Editing a minibinder against a bacterial thioredoxin

A tryptophan, with its broad, flat indole ring, is the landmark of this site on thioredoxin from a Berkelbacteria bacterium. It comes just before the Cys-Gly-Pro-Cys motif that thioredoxins use to reduce disulfides. The binder is a minibinder of 87 residues. All structures and effects on binding described here are computed, not measured in a laboratory.

Target sequence: MSHVTSVTDAEFSTKVLEASKTKPVVVDFWAEWCGPCVAMAPTLEAVSAQFSDQVSFYKHNVDEQPLSPQQYSVMSIPTLIFFKNGLPASQLVGLVEKETLIKQVEQLIG

Starting binder sequence: GPNMSAEARFLRELEDGIEVWDVIVRLDGREARKEVRVKKDRLSELMSGKAKKPVWVEFKPMKDGEEVEVVGRADNPEELARVLLSQ

Here is the predicted structure of the unmutated complex.
Amino acid sequence: MSHVTSVTDAEFSTKVLEASKTKPVVVDFWAEWCGPCVAMAPTLEAVSAQFSDQVSFYKHNVDEQPLSPQQYSVMSIPTLIFFKNGLPASQLVGLVEKETLIKQVEQLIG
Amino acid sequence: GPNMSAEARFLRELEDGIEVWDVIVRLDGREARKEVRVKKDRLSELMSGKAKKPVWVEFKPMKDGEEVEVVGRADNPEELARVLLSQ
Repeated sequence: MSHVTSVTDAEFSTKVLEASKTKPVVVDFWAEWCGPCVAMAPTLEAVSAQFSDQVSFYKHNVDEQPLSPQQYSVMSIPTLIFFKNGLPASQLVGLVEKETLIKQVEQLIG
Repeated sequence: GPNMSAEARFLRELEDGIEVWDVIVRLDGREARKEVRVKKDRLSELMSGKAKKPVWVEFKPMKDGEEVEVVGRADNPEELARVLLSQ
């Protein structure tokens, strides 16, 4: 069962910004042909399964959905942006290891 | 005035509509030359000023003595130069 689902530009305000006011949200900005993005997917799935009751996880395809990456100044992929209280709180840029991702998610939860 | 130049030469097309280009950029006395991978037509659109969406380019900078894979964003040739020189 995948705990990382897609989010579009049209859905972003509701599923990410508003939702993060009650439950923090992590968004993976990615593209299908991006080698390091694909390489990070198993790590993101494992961490999302571990924290699914405390944090919501989405992926956002930058090829198909260009507005949100522009709005949040995503200049390289993969990029994880961590949202809390309706605002971006932190980010991780590039391919990251599981332990790094876990630490950032734990920080997000508080 | 602009202290930037960007030149791109098509090398080959791979499977799944990915093009490989040889790109030389210069910005403020710095120079980088990279093989970049990009979706079909997107680099030519970028270089000719016809791109309506950001162009994502994959290249392999050296980081701590290792080649690493990076996919960066550019809206125009100057941003392409910044991306390739920043990595």

In the starting model, binder Ile18, Lys39 and Glu58 gather around target Trp33, and Lys39 also forms a salt bridge with target Asp63. Binder Trp56 lies against target Val62 and the stretch from Val74 to Ile77, while binder Glu69 meets target Pro36. On the binder's fifth strand, Val71 and Arg73 make backbone hydrogen bonds with target Ile77 and Met75, respectively. Each round edits the best design so far, called the reference, and is judged against it.

Round 1 makes E58F, and binding to the target is predicted to be poorer. Glu58, on the binder's fourth strand, rests against target Trp33. A phenyl ring might seem a natural partner for an indole, but the variant cannot be placed reliably on the target, so its contacts offer no explanation. The starting design remains the reference.

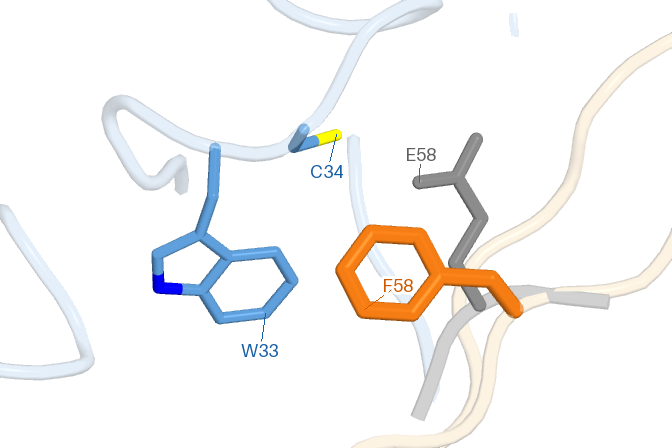
E58F is shown beside target Trp33 and Cys34, with the old side chain in gray, the new one in orange and target residues in blue. Only one of the repeated predictions is pictured each time, with dashes for its possible hydrogen bonds; only those that persist from model to model count as bonds in the text.

When R73M is applied in round 2, binding is expected to go down. Binder Arg73 lies against target Met75 as well as bonding to its backbone. Methionine keeps a long, flexible chain but lacks the charged tip, which may therefore matter. With the variant's position uncertain, this is only an inference, and the edit is dropped.

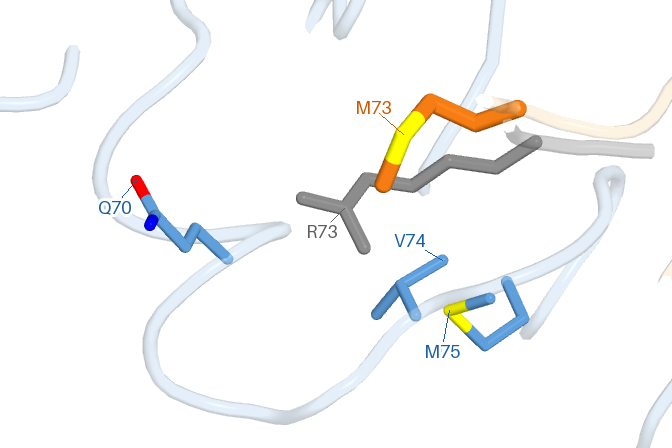
R73M is shown with target Gln70, Val74 and Met75.

With R37F+K39R in round 3, the binder is predicted to bind the target worse. On its third strand, Arg37 only grazes target Trp33, whereas Lys39 sits against that ring and pairs with target Asp63. Arginine preserves the charge at 39 in a different shape, and phenylalanine removes the charge at 37. No dependable arrangement emerges to show which matters, and neither edit is kept.

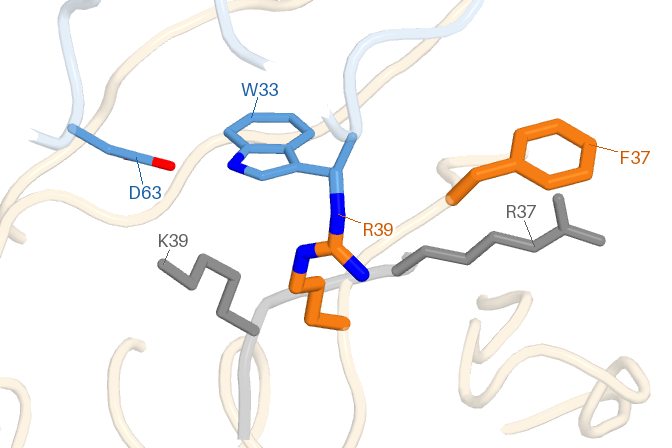
R37F+K39R is shown with target Trp33 and Asp63.

Following E58A in round 4, predicted affinity decreases relative to the reference. A methyl group may be too short to replace the contact of binder Glu58 with target Trp33, although the modelled complex is too uncertain to confirm this. Since phenylalanine also loses here, size alone is unlikely to be the explanation. Glu58 stays.

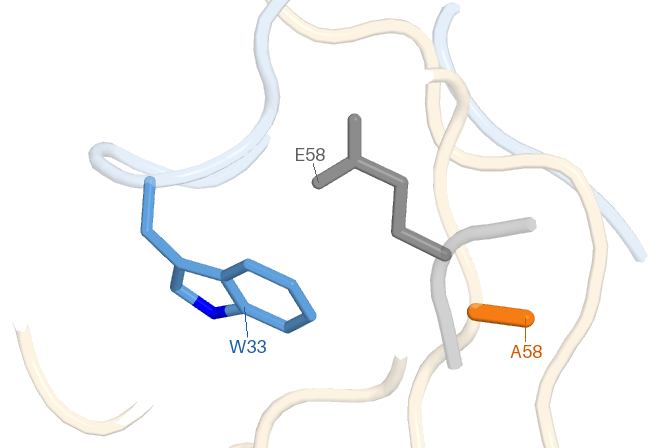
E58A is shown with target Trp33, the variant laid onto the earlier design's pose.

In the I18V+R73F variant of round 5, computed recognition of the target is poorer. Valine shortens Ile18, which reaches target Trp33 from the binder's second strand, and phenylalanine replaces the arginine beside target Met75 with a rigid, neutral ring. Either could be responsible, and there is no trustworthy placement to examine. Both are discarded.

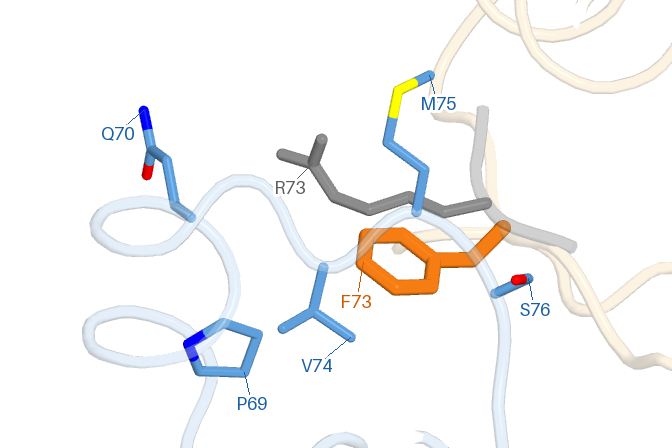
R73F is shown with target Pro69, Gln70, Val74, Met75 and Ser76.

Round 6 makes K53M, and binding is predicted to be better. Lys53, in a binder loop, has only a marginal contact with target Asp63, despite their opposite charges. Methionine settles instead against target Pro66, in a helix. The likely gain is that a flexible, nonpolar chain finds a matching surface on the proline ring. K53M enters the reference.

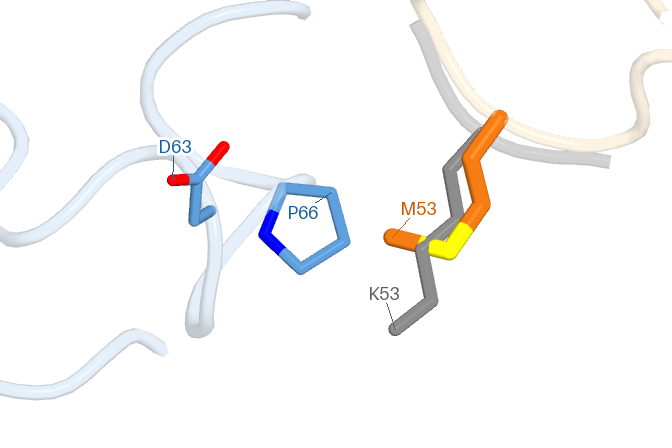
K53M is shown with target Asp63 and Pro66.

When M53F+E69L is applied in round 7, binding is expected to go down sharply. Both binder loop positions face target prolines, with Met53 against Pro66 and Glu69 against Pro36. The replacements are hydrophobic, yet the model no longer finds a convincing fit. A stiffer side chain at 53 or the lost carboxylate at 69 could be the cause. The reference keeps Met53 and Glu69.

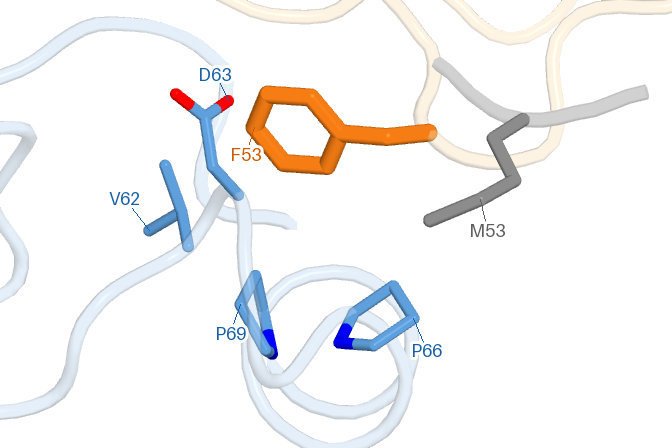
M53F is shown with target Val62, Asp63, Pro66 and Pro69.

With I18Y+E69M in round 8, the binder is predicted to bind far worse. Tyrosine adds bulk where binder Ile18 meets target Trp33, and methionine removes the acid next to target Pro36. The new contacts cannot be read with confidence. This round and the previous one both put a nonpolar residue at 69, which is suggestive, but neither isolates it. The pair is set aside.

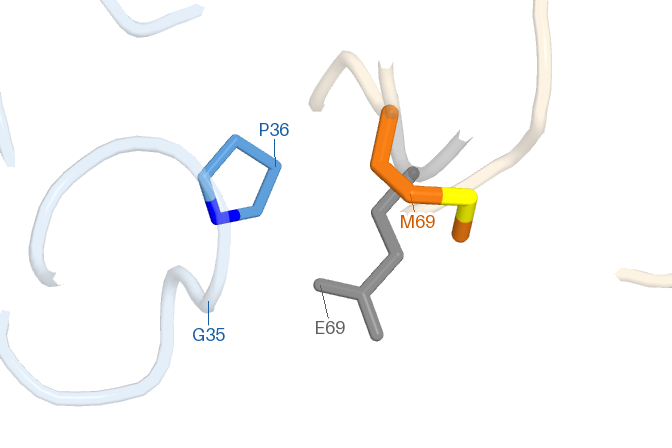
E69M is shown with target Gly35 and Pro36.

Following G72I in round 9, predicted affinity increases. Position 72, on the binder's fifth strand, only brushes target Met75 and Ser76 both before and after, so contacts do not explain the gain. Isoleucine favors a strand conformation far more than glycine does, and it may steady the segment that bonds to the target's backbone. G72I joins K53M in the reference.

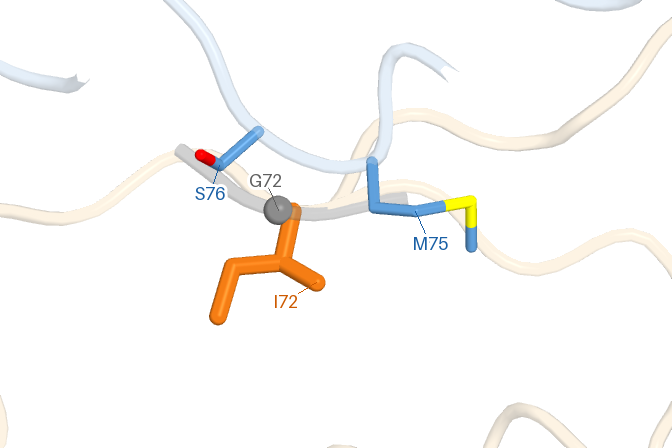
G72I is shown with target Met75 and Ser76.

In the E58W+E69D variant of round 10, computed recognition of the target is far better. Binder Trp58 keeps the contact with target Trp33 and extends across Gly35 and Pro36, while the shorter binder Asp69 retains both the negative charge and the contact with Pro36. Elsewhere, binder Pro54 now meets target Pro66, binder Val71 reaches target Pro36, and binder Ile72 closes against target Ser76.

The large indole plausibly covers this surface in a way that phenylalanine and alanine cannot. Those edits belong to an earlier reference, however, and neither of the present edits is tested alone, so the credit goes to the pair. Both are carried forward.

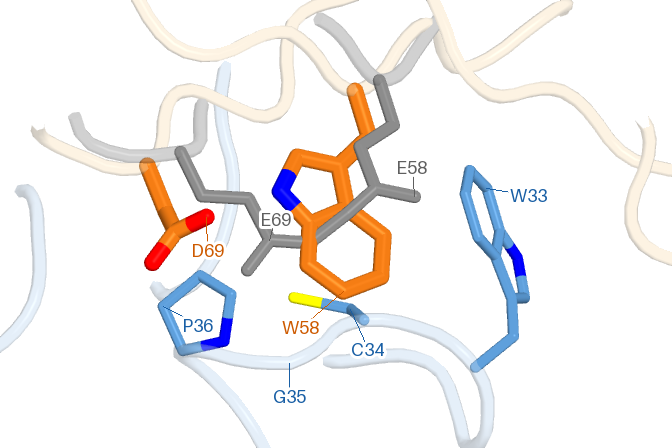
E58W+E69D is shown with target Trp33, Cys34, Gly35 and Pro36.

Round 11 makes V38I, and binding is predicted to be comparable. At this position on the binder's third strand, valine and isoleucine alike merely skim target Trp33. The extra carbon appears to find nothing useful to cover, and the reference keeps Val38.

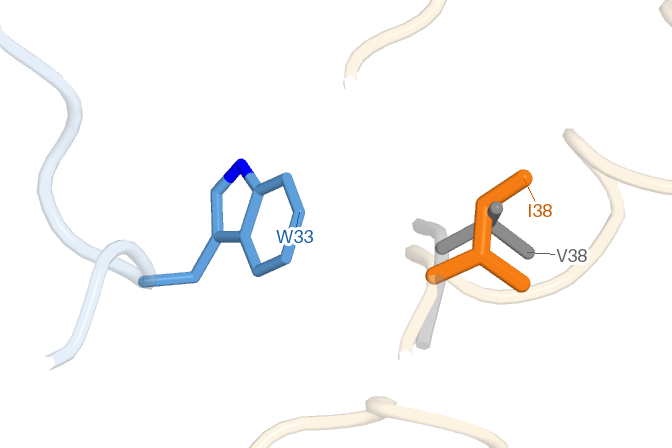
V38I is shown with target Trp33.

When K39I is applied in round 12, binding is expected to go down steeply. Binder Ile39 still touches target Trp33 but cannot form the lysine's salt bridge with target Asp63, and binder Pro54 parts from target Pro66. This suggests that nonpolar contact is only part of the job at 39 and that the charge pair matters. Lys39 is retained.

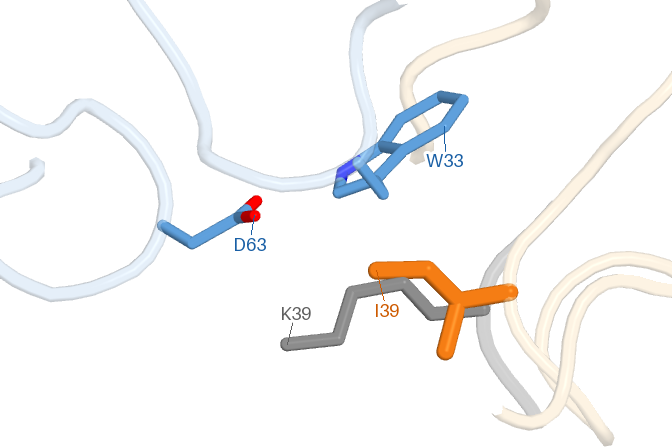
K39I is shown with target Trp33 and Asp63.

With R73F alone in round 13, the binder is predicted to bind far worse. In the current reference, binder Arg73 makes a hydrogen bond to target Gln70 that is absent from the starting model. Phenylalanine preserves the backbone bond and the packing with target Met75, but its ring cannot replace the bond to Gln70. That loss probably contributes, and the edit is rejected.

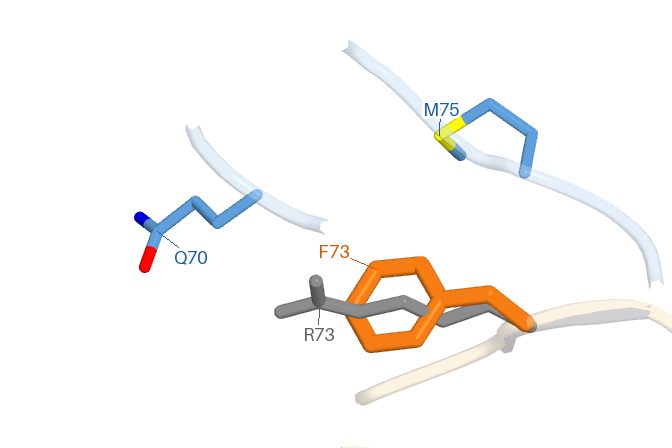
R73F is shown with target Gln70 and Met75.

Following R73E in round 14, predicted affinity decreases greatly. Binder Glu73 likewise holds on to target Met75 and loses target Gln70, and the contact of binder Pro54 with target Pro66 disappears too. Polarity alone seems insufficient, since glutamate is shorter than arginine, opposite in charge, and an acceptor of hydrogen bonds rather than a donor. The reference is unchanged.

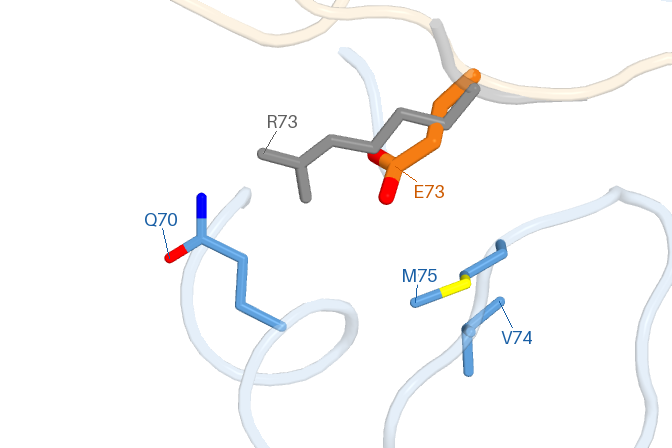
R73E is shown with target Gln70, Val74 and Met75.

In the K39Y+M53E variant of round 15, computed recognition of the target is much poorer. Binder Tyr39 lies against target Trp33 without the salt bridge to Asp63. Binder Glu53 makes no lasting contact with the target, and binder Pro54 also lets go of target Pro66. Losing either the charge pair or the nonpolar patch could account for the drop, and neither edit is adopted.

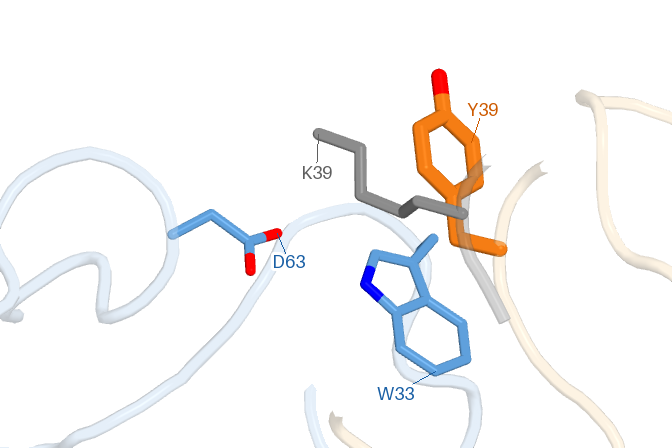
K39Y is shown with target Trp33 and Asp63.

Round 16 makes R73A, and binding is predicted to be poorer. Binder Ala73 keeps the backbone bond to target Met75 but gives up the packing against it and the bond to target Gln70, while binder Pro54 again leaves target Pro66. Still, alanine costs less than phenylalanine or glutamate, which the contacts do not explain. An ill-suited side chain may carry a penalty beyond the interactions it removes. Arg73 stays.

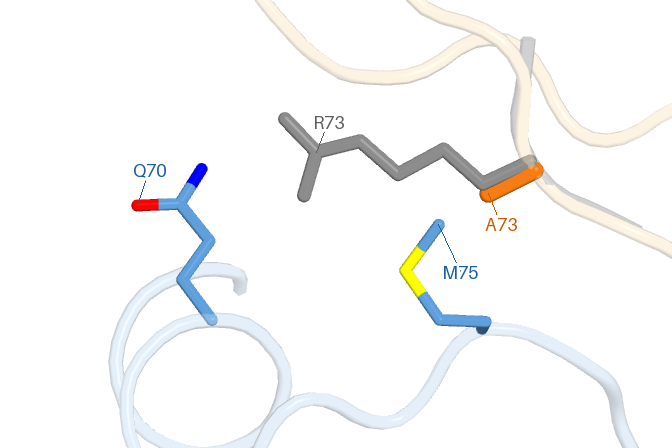
R73A is shown with target Gln70 and Met75.

The best design overall is the reference from round 10, carrying K53M+E58W+E69D+G72I. It is predicted to bind far better than the starting design, and its interface is modelled with confidence.

Final binder sequence: GPNMSAEARFLRELEDGIEVWDVIVRLDGREARKEVRVKKDRLSELMSGKAKMPVWVWFKPMKDGEEVDVVIRADNPEELARVLLSQ

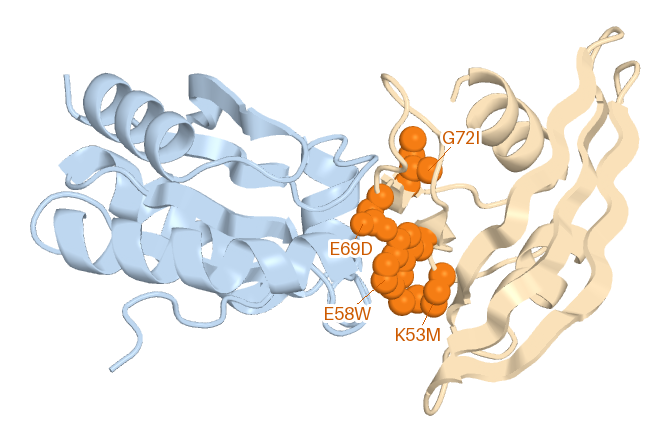
The whole final complex is shown with the target in pale blue, the binder in pale orange and the side chains that differ from the start as orange spheres.

Against this target, the predictions favor a binder that covers the surface from Trp33 to Pro36, with tryptophan at binder position 58 accompanied by aspartate at 69, and isoleucine retained at 18. They also favor methionine at 53, facing target Pro66, and the strand-forming isoleucine at 72. Binder Trp56 and Val71 hold the region around target Ile77 in both the starting and final models, though no edit tests them. Among the polar contacts, the models prefer lysine at 39 for its salt bridge to target Asp63, and arginine at 73, which lies along target Met75 and reaches Gln70.

The predictions argue against trading those long, positive side chains for hydrophobic ones, against an acid at 73, and against phenylalanine or alanine at 58. Nonpolar residues at 69, changes at 18, and phenylalanine or glutamate at 53 also warrant caution, though that evidence comes only from paired edits.